# A nanobody against a helical face of a phosphate-binding protein

The surface covered by this nanobody was a largely helical patch on the phosphate ABC transporter substrate-binding protein from Colwelliaceae, where aromatic and aliphatic side chains lay among several lysines. All structures and binding outcomes described here were computed, and none was measured.

Target sequence: MNKLKLLLLSSCFTAFSSQAVTVIVHPSNADALDKKAVKKIFLGKTKKFPNGDEAIPIDLKSGQLRGDFLKAVVGKSESQFKAYWSKLVFTGKGQAPRSVDSEAEIVDLISKNPNLIGYVSDGAVNDSVKSVGQF

Starting nanobody: EVQLVESGGGVVQPGGSLRLSCAASGFTFSKRPMYWYRQAAGIERELIAAIKESGSTKYVDSVKGRFTISRDNSENTMYLQMNSLRAEDTGLYYCATTEWFEDEDFKDYWGQGTLVTVSS

Structure prediction before any mutation:
């Protein structure tokens, strides 16, 4: 009286684990944003969310997460991003995104202002902000 | 067709000077900002100097005080006077400009580069 239980435990960790960057907005922002829309906001090619409200990008000052975000979402190295904004500022075509020291600061700012958009690691997301995508 | 042609590169001793030129055609030169970029081996191209249509200039710290960007709108030519040259100034020097479109879009145009070698 032995019942053979064949359990196929398929515990696959998918590619989303350690390389994803999470883009966040205020919870009241109902927009769906794709990678192109986020890129345009961070390059100053649009100044509004699809809903028409002002979109203000918040950057990190440095770090691995910043480099990962710029490469994956914006398609630029840190030096390319610096050169891009230096040119736009020099010609009066825009103002570089404000930058802050930490992911906790990004979360705090975005939780308080519906016009902000930023990025954090997956572990920094909490109920005070809304994820619009992992990239 | 936008064309940018750099000249004036060459081999020079440390402490020496070179003057680069960029002949521009295919656009209204006097209405566009102009840029010098530098690319050393194994490094991404970096912006080193910029000049507005007004003549206002900007430099990166590593060249400030040694390099002077200028423009002659009557000859459609931009210049880079490079003084007190150092080994780390060795690289390809590119002339560039930017065309702006509506909706904050733009396109960069590049010359083919002129080689500067600083060696003893």
């Amino acid at each position: 009286m032995n019942k053979l239980k064949l359990l196929l435990l398929s515990s696959c960790f998918t590619a989303f684990s350690s390389q994803a960057v999470t883009v966040i907005v205020h919870p009241s922002n109902a927009d769906a944003l794709d990678k192109k829309a986020v890129k345009k906001i961070f390059l100053g090619k649009t100044k509004k969310f699809p809903n028409g409200d002002e979109a203000i990008p918040i950057d990190l000052k440095s770090g691995q997460l910043r480099g990962d975000f710029l490469k994956a979402v914006v398609g630029k190295s840190e030096s390319q991003f610096k050169a891009y904004w230096s040119k736009l500022v020099f010609t009066g075509k825009g103002q570089a995104p404000r930058s802050v020291d930490s992911e906790a600061e990004i979360v705090d700012l975005i939780s308080k202002n519906p016009n902000l958009i930023g990025y954090v690691s997956d572990g920094a997301v909490n109920d005070s902000v809304k994820s619009v995508g992992q990239f | 067709e936008v064309q940018l042609v750099e000249s004036g590169g060459g081999v020079v001793q440390p402490g020496g000077s070179l003057r680069l030129s960029c002949a521009a055609s295919g656009f209204t030169f006097s209405k566009r900002p102009m840029y010098w970029y530098r690319q050393a081996a194994g490094i991404e191209r970096e912006l080193i100097a910029a000049i507005k249509e007004s003549g206002s200039t900007k430099y990166v710290d590593s060249v400030k005080g040694r390099f002077t960007i200028s423009r002659d709108n009557s000859e459609n030519t931009m210049y880079l006077q490079m003084n007190s040259l150092r080994a780390e100034d060795t690289g390809l020097y590119y002339c560039a400009t930017t065309e702006w479109f509506e909706d904050e879009d733009f396109k960069d145009y590049w010359g083919q580069g002129t080689l500067v070698t600083v060696s003893s």

The target's Ala83, Tyr84, Ser86, Lys87, Leu88, Phe90 and Thr91 sat in helices, as did Lys39 and Lys40, while loops supplied Lys45, Lys76 and Ser77. Numbering runs sequentially along each chain, without an antibody scheme. Each mutant was compared with the parent sequence, meaning the best design up to that point.

## The far end of CDR3 and the flanks of CDR2

The first mutation, D105N, replaced a CDR3 carboxylate with an amide. The contacts of the old aspartate were unknown, because the starting nanobody could not be placed reliably on the target. The mutant ranked better and became the parent sequence. Asn105 only grazed the target's Lys45, too little contact to explain the gain.

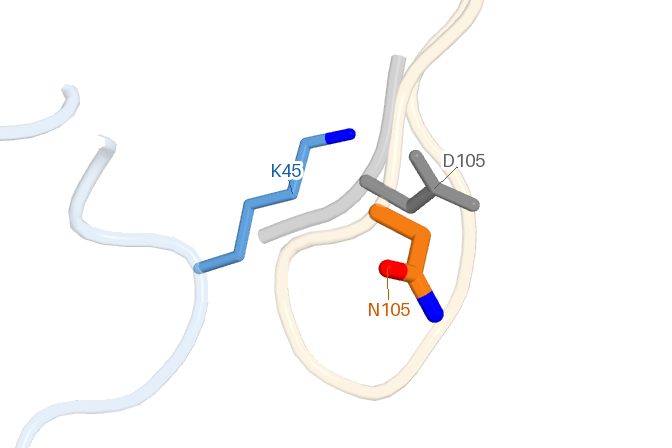
D105N beside target Lys45, with the old side chain in gray, the new one in orange and the target residue in blue. In every panel, a dashed line is a polar contact in that particular model; the description keeps to bonds found in a majority of the models.

Further along CDR3, Asp108 formed a salt bridge with the target's Lys87, and D108Y put an aromatic ring in its place. Predicted affinity fell sharply, and the mutant had no dependable binding mode. Tyrosine is neutral and much larger than aspartate, so the lost charge pair, the added bulk or both were probably responsible.

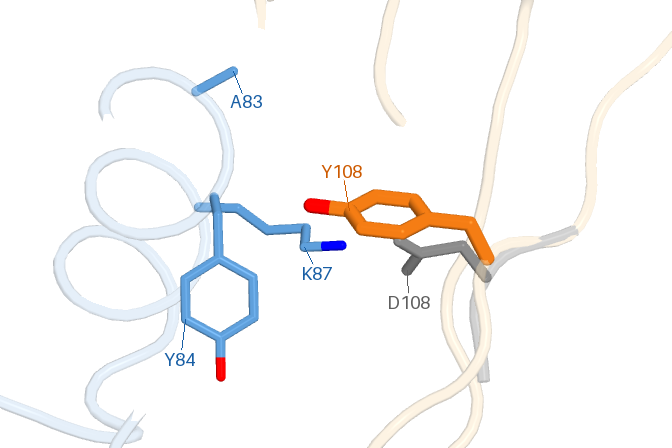
D108Y laid onto the parent's pose, with target Ala83, Tyr84 and Lys87.

In CDR2, I51L moved the branch point of a side chain that just brushed the target's Phe90. This mutant was a poorer predicted binder, and its position on the target was uncertain. So marginal a contact offered little explanation. This position usually faces into the nanobody fold, where isoleucine may have helped support CDR2.

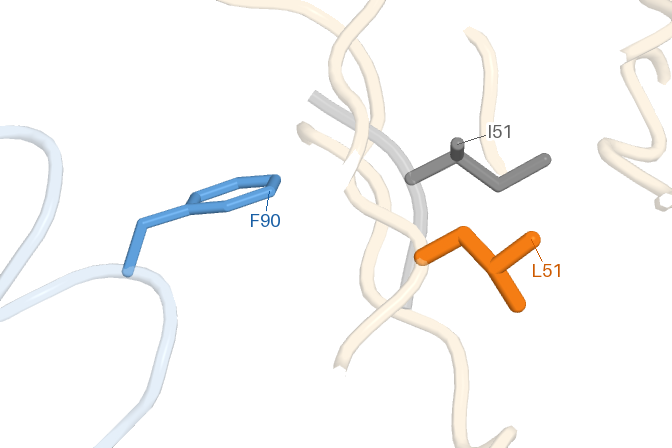
I51L near Phe90 of the target.

A double mutant combined F106Y and D108T in CDR3. Phe106 had rested against the target's Lys45, Tyr84 and Leu88, while Asp108 paired with its Lys87. The combination ranked far worse and could not be placed with confidence. Removing the salt bridge was a plausible cause, but its effect could not be separated from that of the new hydroxyl at position 106.

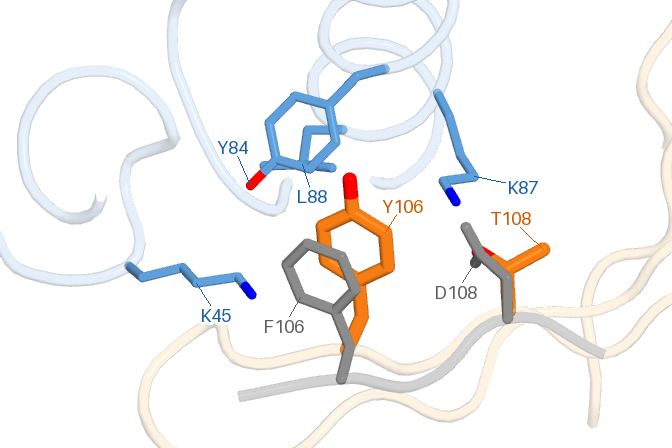
F106Y and D108T superimposed on the parent's pose, with target Lys45, Tyr84, Lys87 and Leu88.

F106P exchanged that same phenylalanine, lying against target Lys45, Tyr84 and Leu88, for a compact ring that restricts the backbone. Predicted affinity rose, and the proline was carried forward. Pro106 touched only Tyr84, but contacts appeared elsewhere: framework Tyr37 hydrogen-bonded to target Lys87, framework Arg45 made a backbone hydrogen bond with target Ser79, and the binder's Trp100 left target Lys93 and gained contact with Tyr84. The altered loop may have let the whole nanobody sit more closely along the helix.

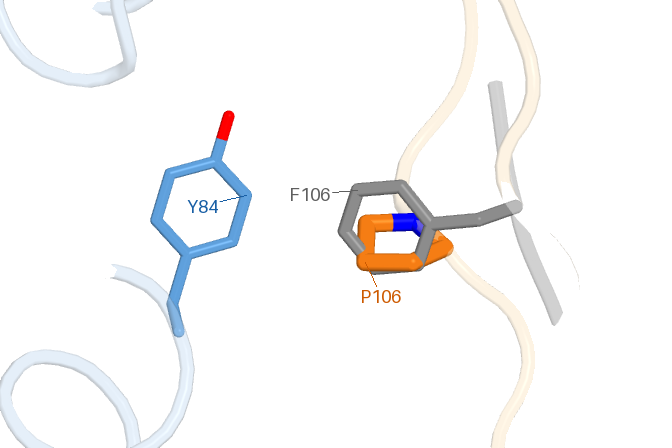
F106P and target Tyr84, with the earlier binder laid onto the mutant's pose.

At the end of CDR2, Lys58 lay against the target's Phe90, and K58W made it aromatic. The result was a better predicted binder, which became the parent sequence. Trp58 kept the Phe90 contact and also reached target Ser86. A broad indole probably covered this part of the helix better than a flexible lysine, and shedding a positive charge may also have suited the lysine-rich surface.

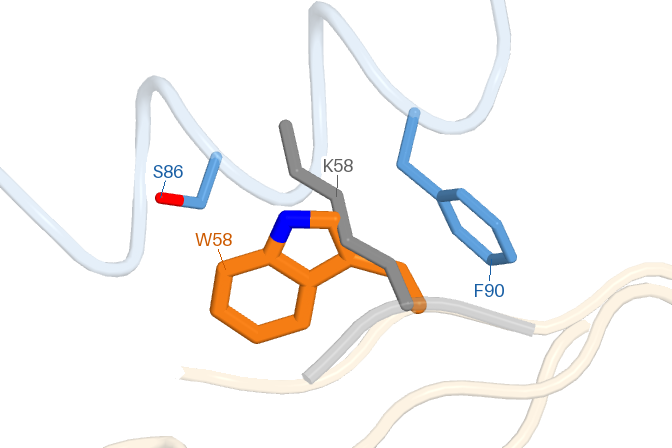
K58W with Ser86 and Phe90 of the target.

## Around the target's Lys87 and Tyr84

Thr98, at the base of the binder's CDR3, hydrogen-bonded to target Lys87. T98V swapped its hydroxyl for a methyl group while keeping nearly the same shape. Predicted affinity was much lower. Val98 still touched Lys87 but could not accept a hydrogen bond. In addition, the binder's Trp100 traded target Tyr84 for Lys93, and its Phe101 lost a backbone hydrogen bond to target Lys45. The hydroxyl seemed both to satisfy the lysine and to help position CDR3.

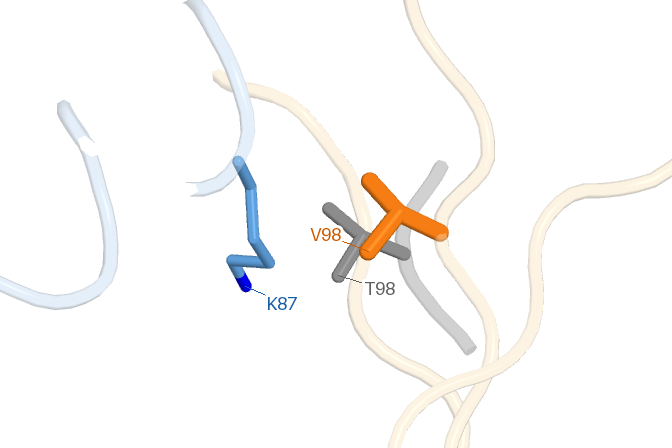
T98V next to target Lys87.

Tyr35 of CDR1 also leaned on the target's Lys87, and Y35M replaced its ring with a flexible thioether chain. The mutant ranked far worse, with no well-defined placement on the target. A flat, rigid ring can support the long aliphatic stem of a lysine, and methionine probably made a poor substitute for that surface.

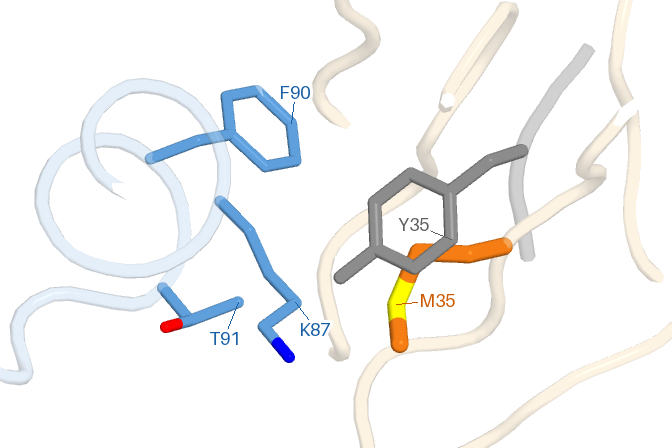
Y35M with target Lys87, Phe90 and Thr91.

P106Y returned an aromatic residue to the CDR3 position where proline contacted target Tyr84. Predicted affinity fell steeply, and no reliable contacts could be read from the model. Tyrosine may have been too bulky for the way the loop now sat. This also suggested that Tyr106 could have contributed to the earlier double mutant's loss, although the parent sequences differed.

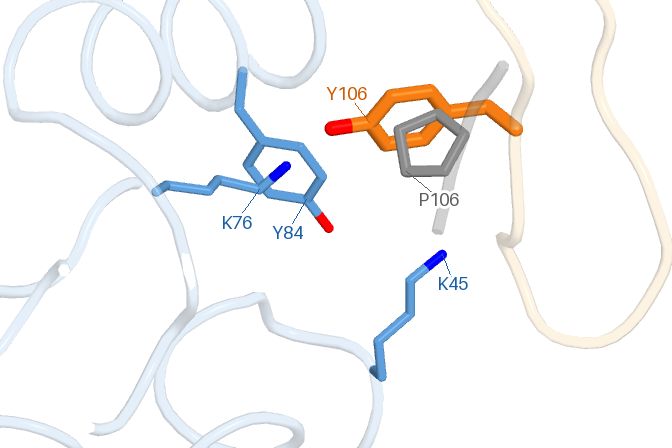
P106Y overlaid on the parent's pose, with target Lys45, Lys76 and Tyr84.

## The target's Leu88, Phe90 and Thr91

I51K introduced a charge at the CDR2 isoleucine that lay at the very edge of target Phe90. It ranked worse than the parent sequence. Lys51 made the same glancing contact, and the binder's neighbouring Lys52 gained one with target Thr91, so the interface did not account for the loss. Since leucine had also ranked worse, the nanobody itself may have preferred the branched shape of isoleucine here.

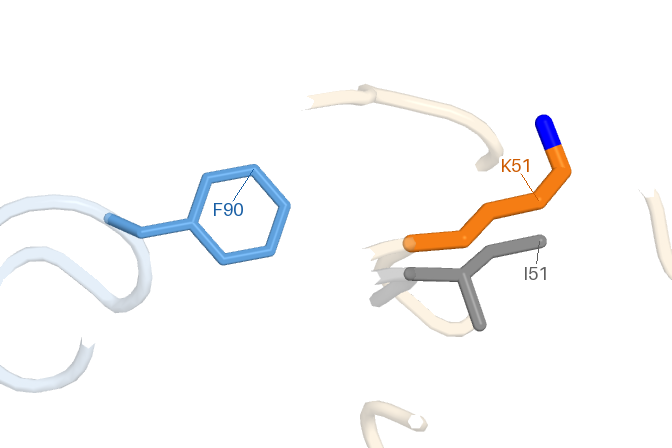
I51K near target Phe90.

The binder's Lys52 lay across target Phe90 and hydrogen-bonded to its backbone. With K52Y, the nanobody was a much poorer predicted binder. It adopted a different pose, in which Tyr52 contacted the target's own Glu105 and Asp108 and hydrogen-bonded to the latter. The ring probably did not fit beside Phe90, and the contacts in the other pose evidently did not compensate.

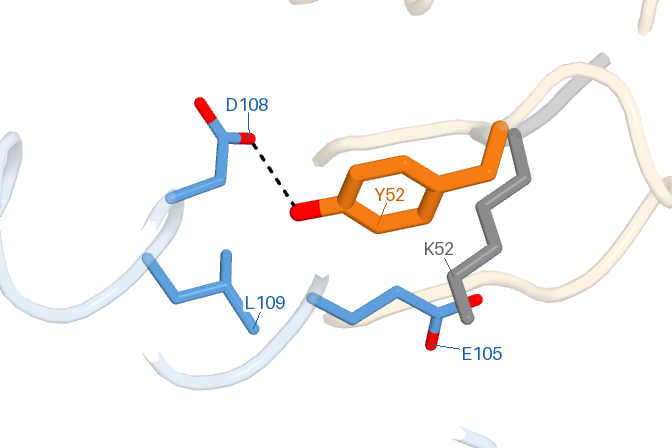
K52Y with target Glu105, Asp108 and Leu109, the earlier binder laid onto the mutant's pose.

Trp100 in CDR3 spanned the target's Tyr84, Lys87 and Leu88, and W100Y substituted a smaller aromatic. Predicted affinity was lower. Tyr100 retained only the contact with Leu88, which suggested that a single ring was too small to bridge these neighbouring turns of helix as the indole had.

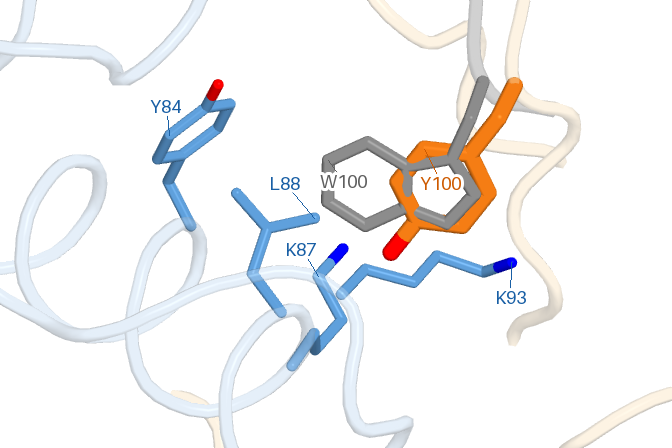
W100Y among target Tyr84, Lys87, Leu88 and Lys93.

In CDR1, P33Q placed a longer, polar side chain where proline met the target's Thr91. This mutant ranked worse. Gln33 still touched Thr91, so the contacts gave no clear reason, though proline's restraint on the loop backbone may have mattered.

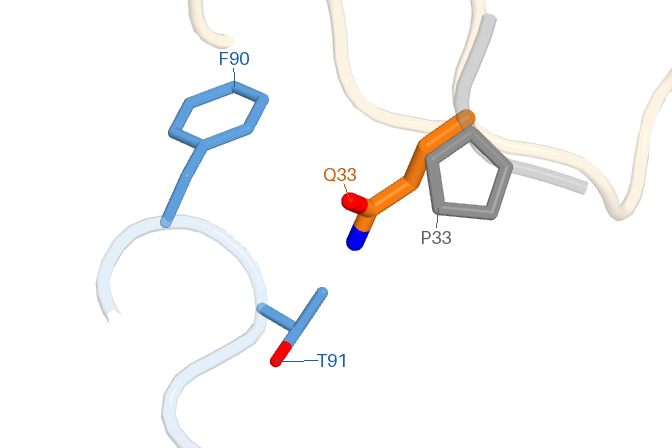
P33Q beside target Phe90 and Thr91.

## CDR2 and the lysine rim beside CDR3

K52S and P106E were made together, the first at the CDR2 lysine that touched target Phe90 and bonded to its backbone, the second at the CDR3 proline on target Tyr84. Predicted affinity was higher, and both mutations entered the parent sequence. Ser52 stayed against Phe90 without the hydrogen bond, while Glu106 kept the Tyr84 contact and added a salt bridge to target Lys76. The binder's Glu44 also came against target Ser79, and its Asn105 hydrogen-bonded to target Lys39. The new charge pair was an attractive explanation, but neither mutation was tested alone.

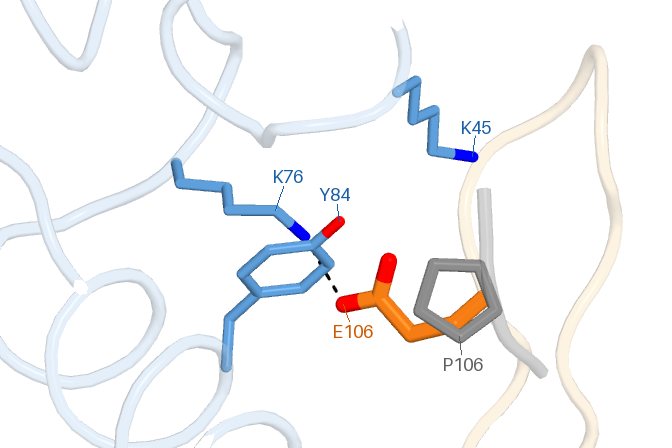
P106E with target Lys45, Lys76 and Tyr84.

E106M then replaced that glutamate, paired with target Lys76 and resting on Tyr84, with a neutral chain of similar length. Predicted affinity fell. Met106 preserved the Tyr84 contact but not the salt bridge. The binder's Trp100 slipped from target Tyr84 and Lys87 toward Lys93, and its Phe101 lost the backbone hydrogen bond to target Lys45. The carboxylate therefore appeared to help anchor the loop, although this comparison left the contribution of Ser52 unresolved.

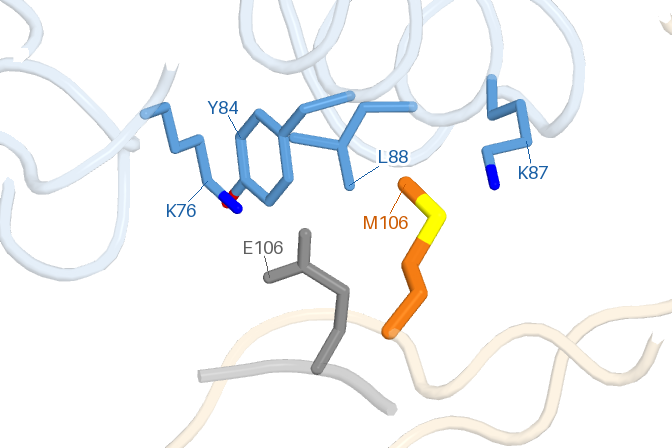
E106M with target Lys76, Tyr84, Lys87 and Leu88.

Glu104 in CDR3 made a backbone hydrogen bond with the target's Lys45, and E104S shortened and neutralized its side chain. The mutant ranked about the same, so the parent sequence was retained. Ser104 made the same bond, as expected for an interaction that did not depend on the carboxylate.

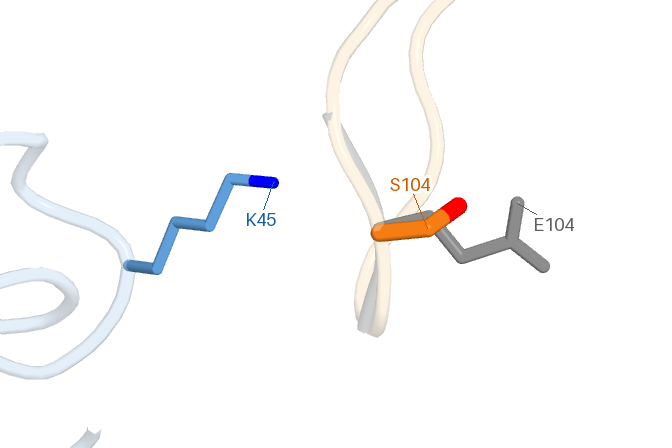
E104S beside Lys45 of the target.

W100D put a small acid in place of the CDR3 indole that covered target Tyr84, Lys87 and Leu88. This was a poorer predicted binder. Asp100 formed a salt bridge with target Lys45 but gave up the packing along the helix. As with tyrosine at this position, the likely cost was lost nonpolar contact, which the new charge pair did not repay.

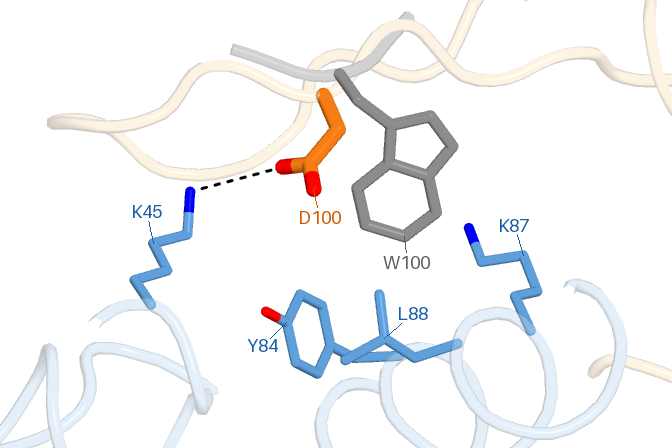
W100D with target Lys45, Tyr84, Lys87 and Leu88.

## The interface as a whole

The best design of the series was the mutant that introduced K52S and P106E. Relative to the starting nanobody it carried K52S, K58W, D105N and F106E, and it ranked far better, with a confidently predicted interface.

Final nanobody: EVQLVESGGGVVQPGGSLRLSCAASGFTFSKRPMYWYRQAAGIERELIAAISESGSTWYVDSVKGRFTISRDNSENTMYLQMNSLRAEDTGLYYCATTEWFEDENEKDYWGQGTLVTVSS

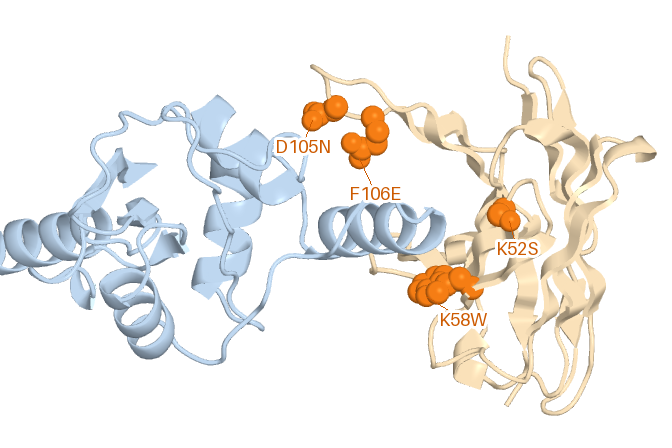
The final complex, with the target in pale blue, the binder in pale orange and side chains that differ from the start as orange spheres.

The predictions favored a binder that surrounded the target's Lys87, using a carboxylate at position 108, hydroxyls from Thr98 and Tyr37, and the rings of Tyr35 and Trp100. They also favored broad aromatic surfaces along the helix, with the binder's Trp100 across target Tyr84 and Leu88 and its Trp58 over target Ser86 and Phe90. The binder's small Ala50 and Ser52 completed the contact with Phe90, its Pro33 met target Thr91, and isoleucine remained preferred at position 51.

At the rim, the favored design offered acidic or polar partners to the target's lysines: Glu106 to Lys76, Asp103 to Lys40 and Asn105 to Lys39. Target Lys45 was held by backbone hydrogen bonds with binder positions 101 and 104, and the latter tolerated serine. The roles of the binder's Tyr37, Ala50 and Asp103 rested on the modelled structure alone, since they were never mutated.

The predictions argued most strongly against replacing the binder's Tyr35, Thr98 or Asp108, and against tyrosine at positions 52 and 106. Shrinking Trp100 was also disfavored. Despite the target's many lysines, negative charge was no general remedy: an acid suited position 106, where it reached a lysine while keeping its packing, but ranked below tryptophan at 100 and below asparagine at 105.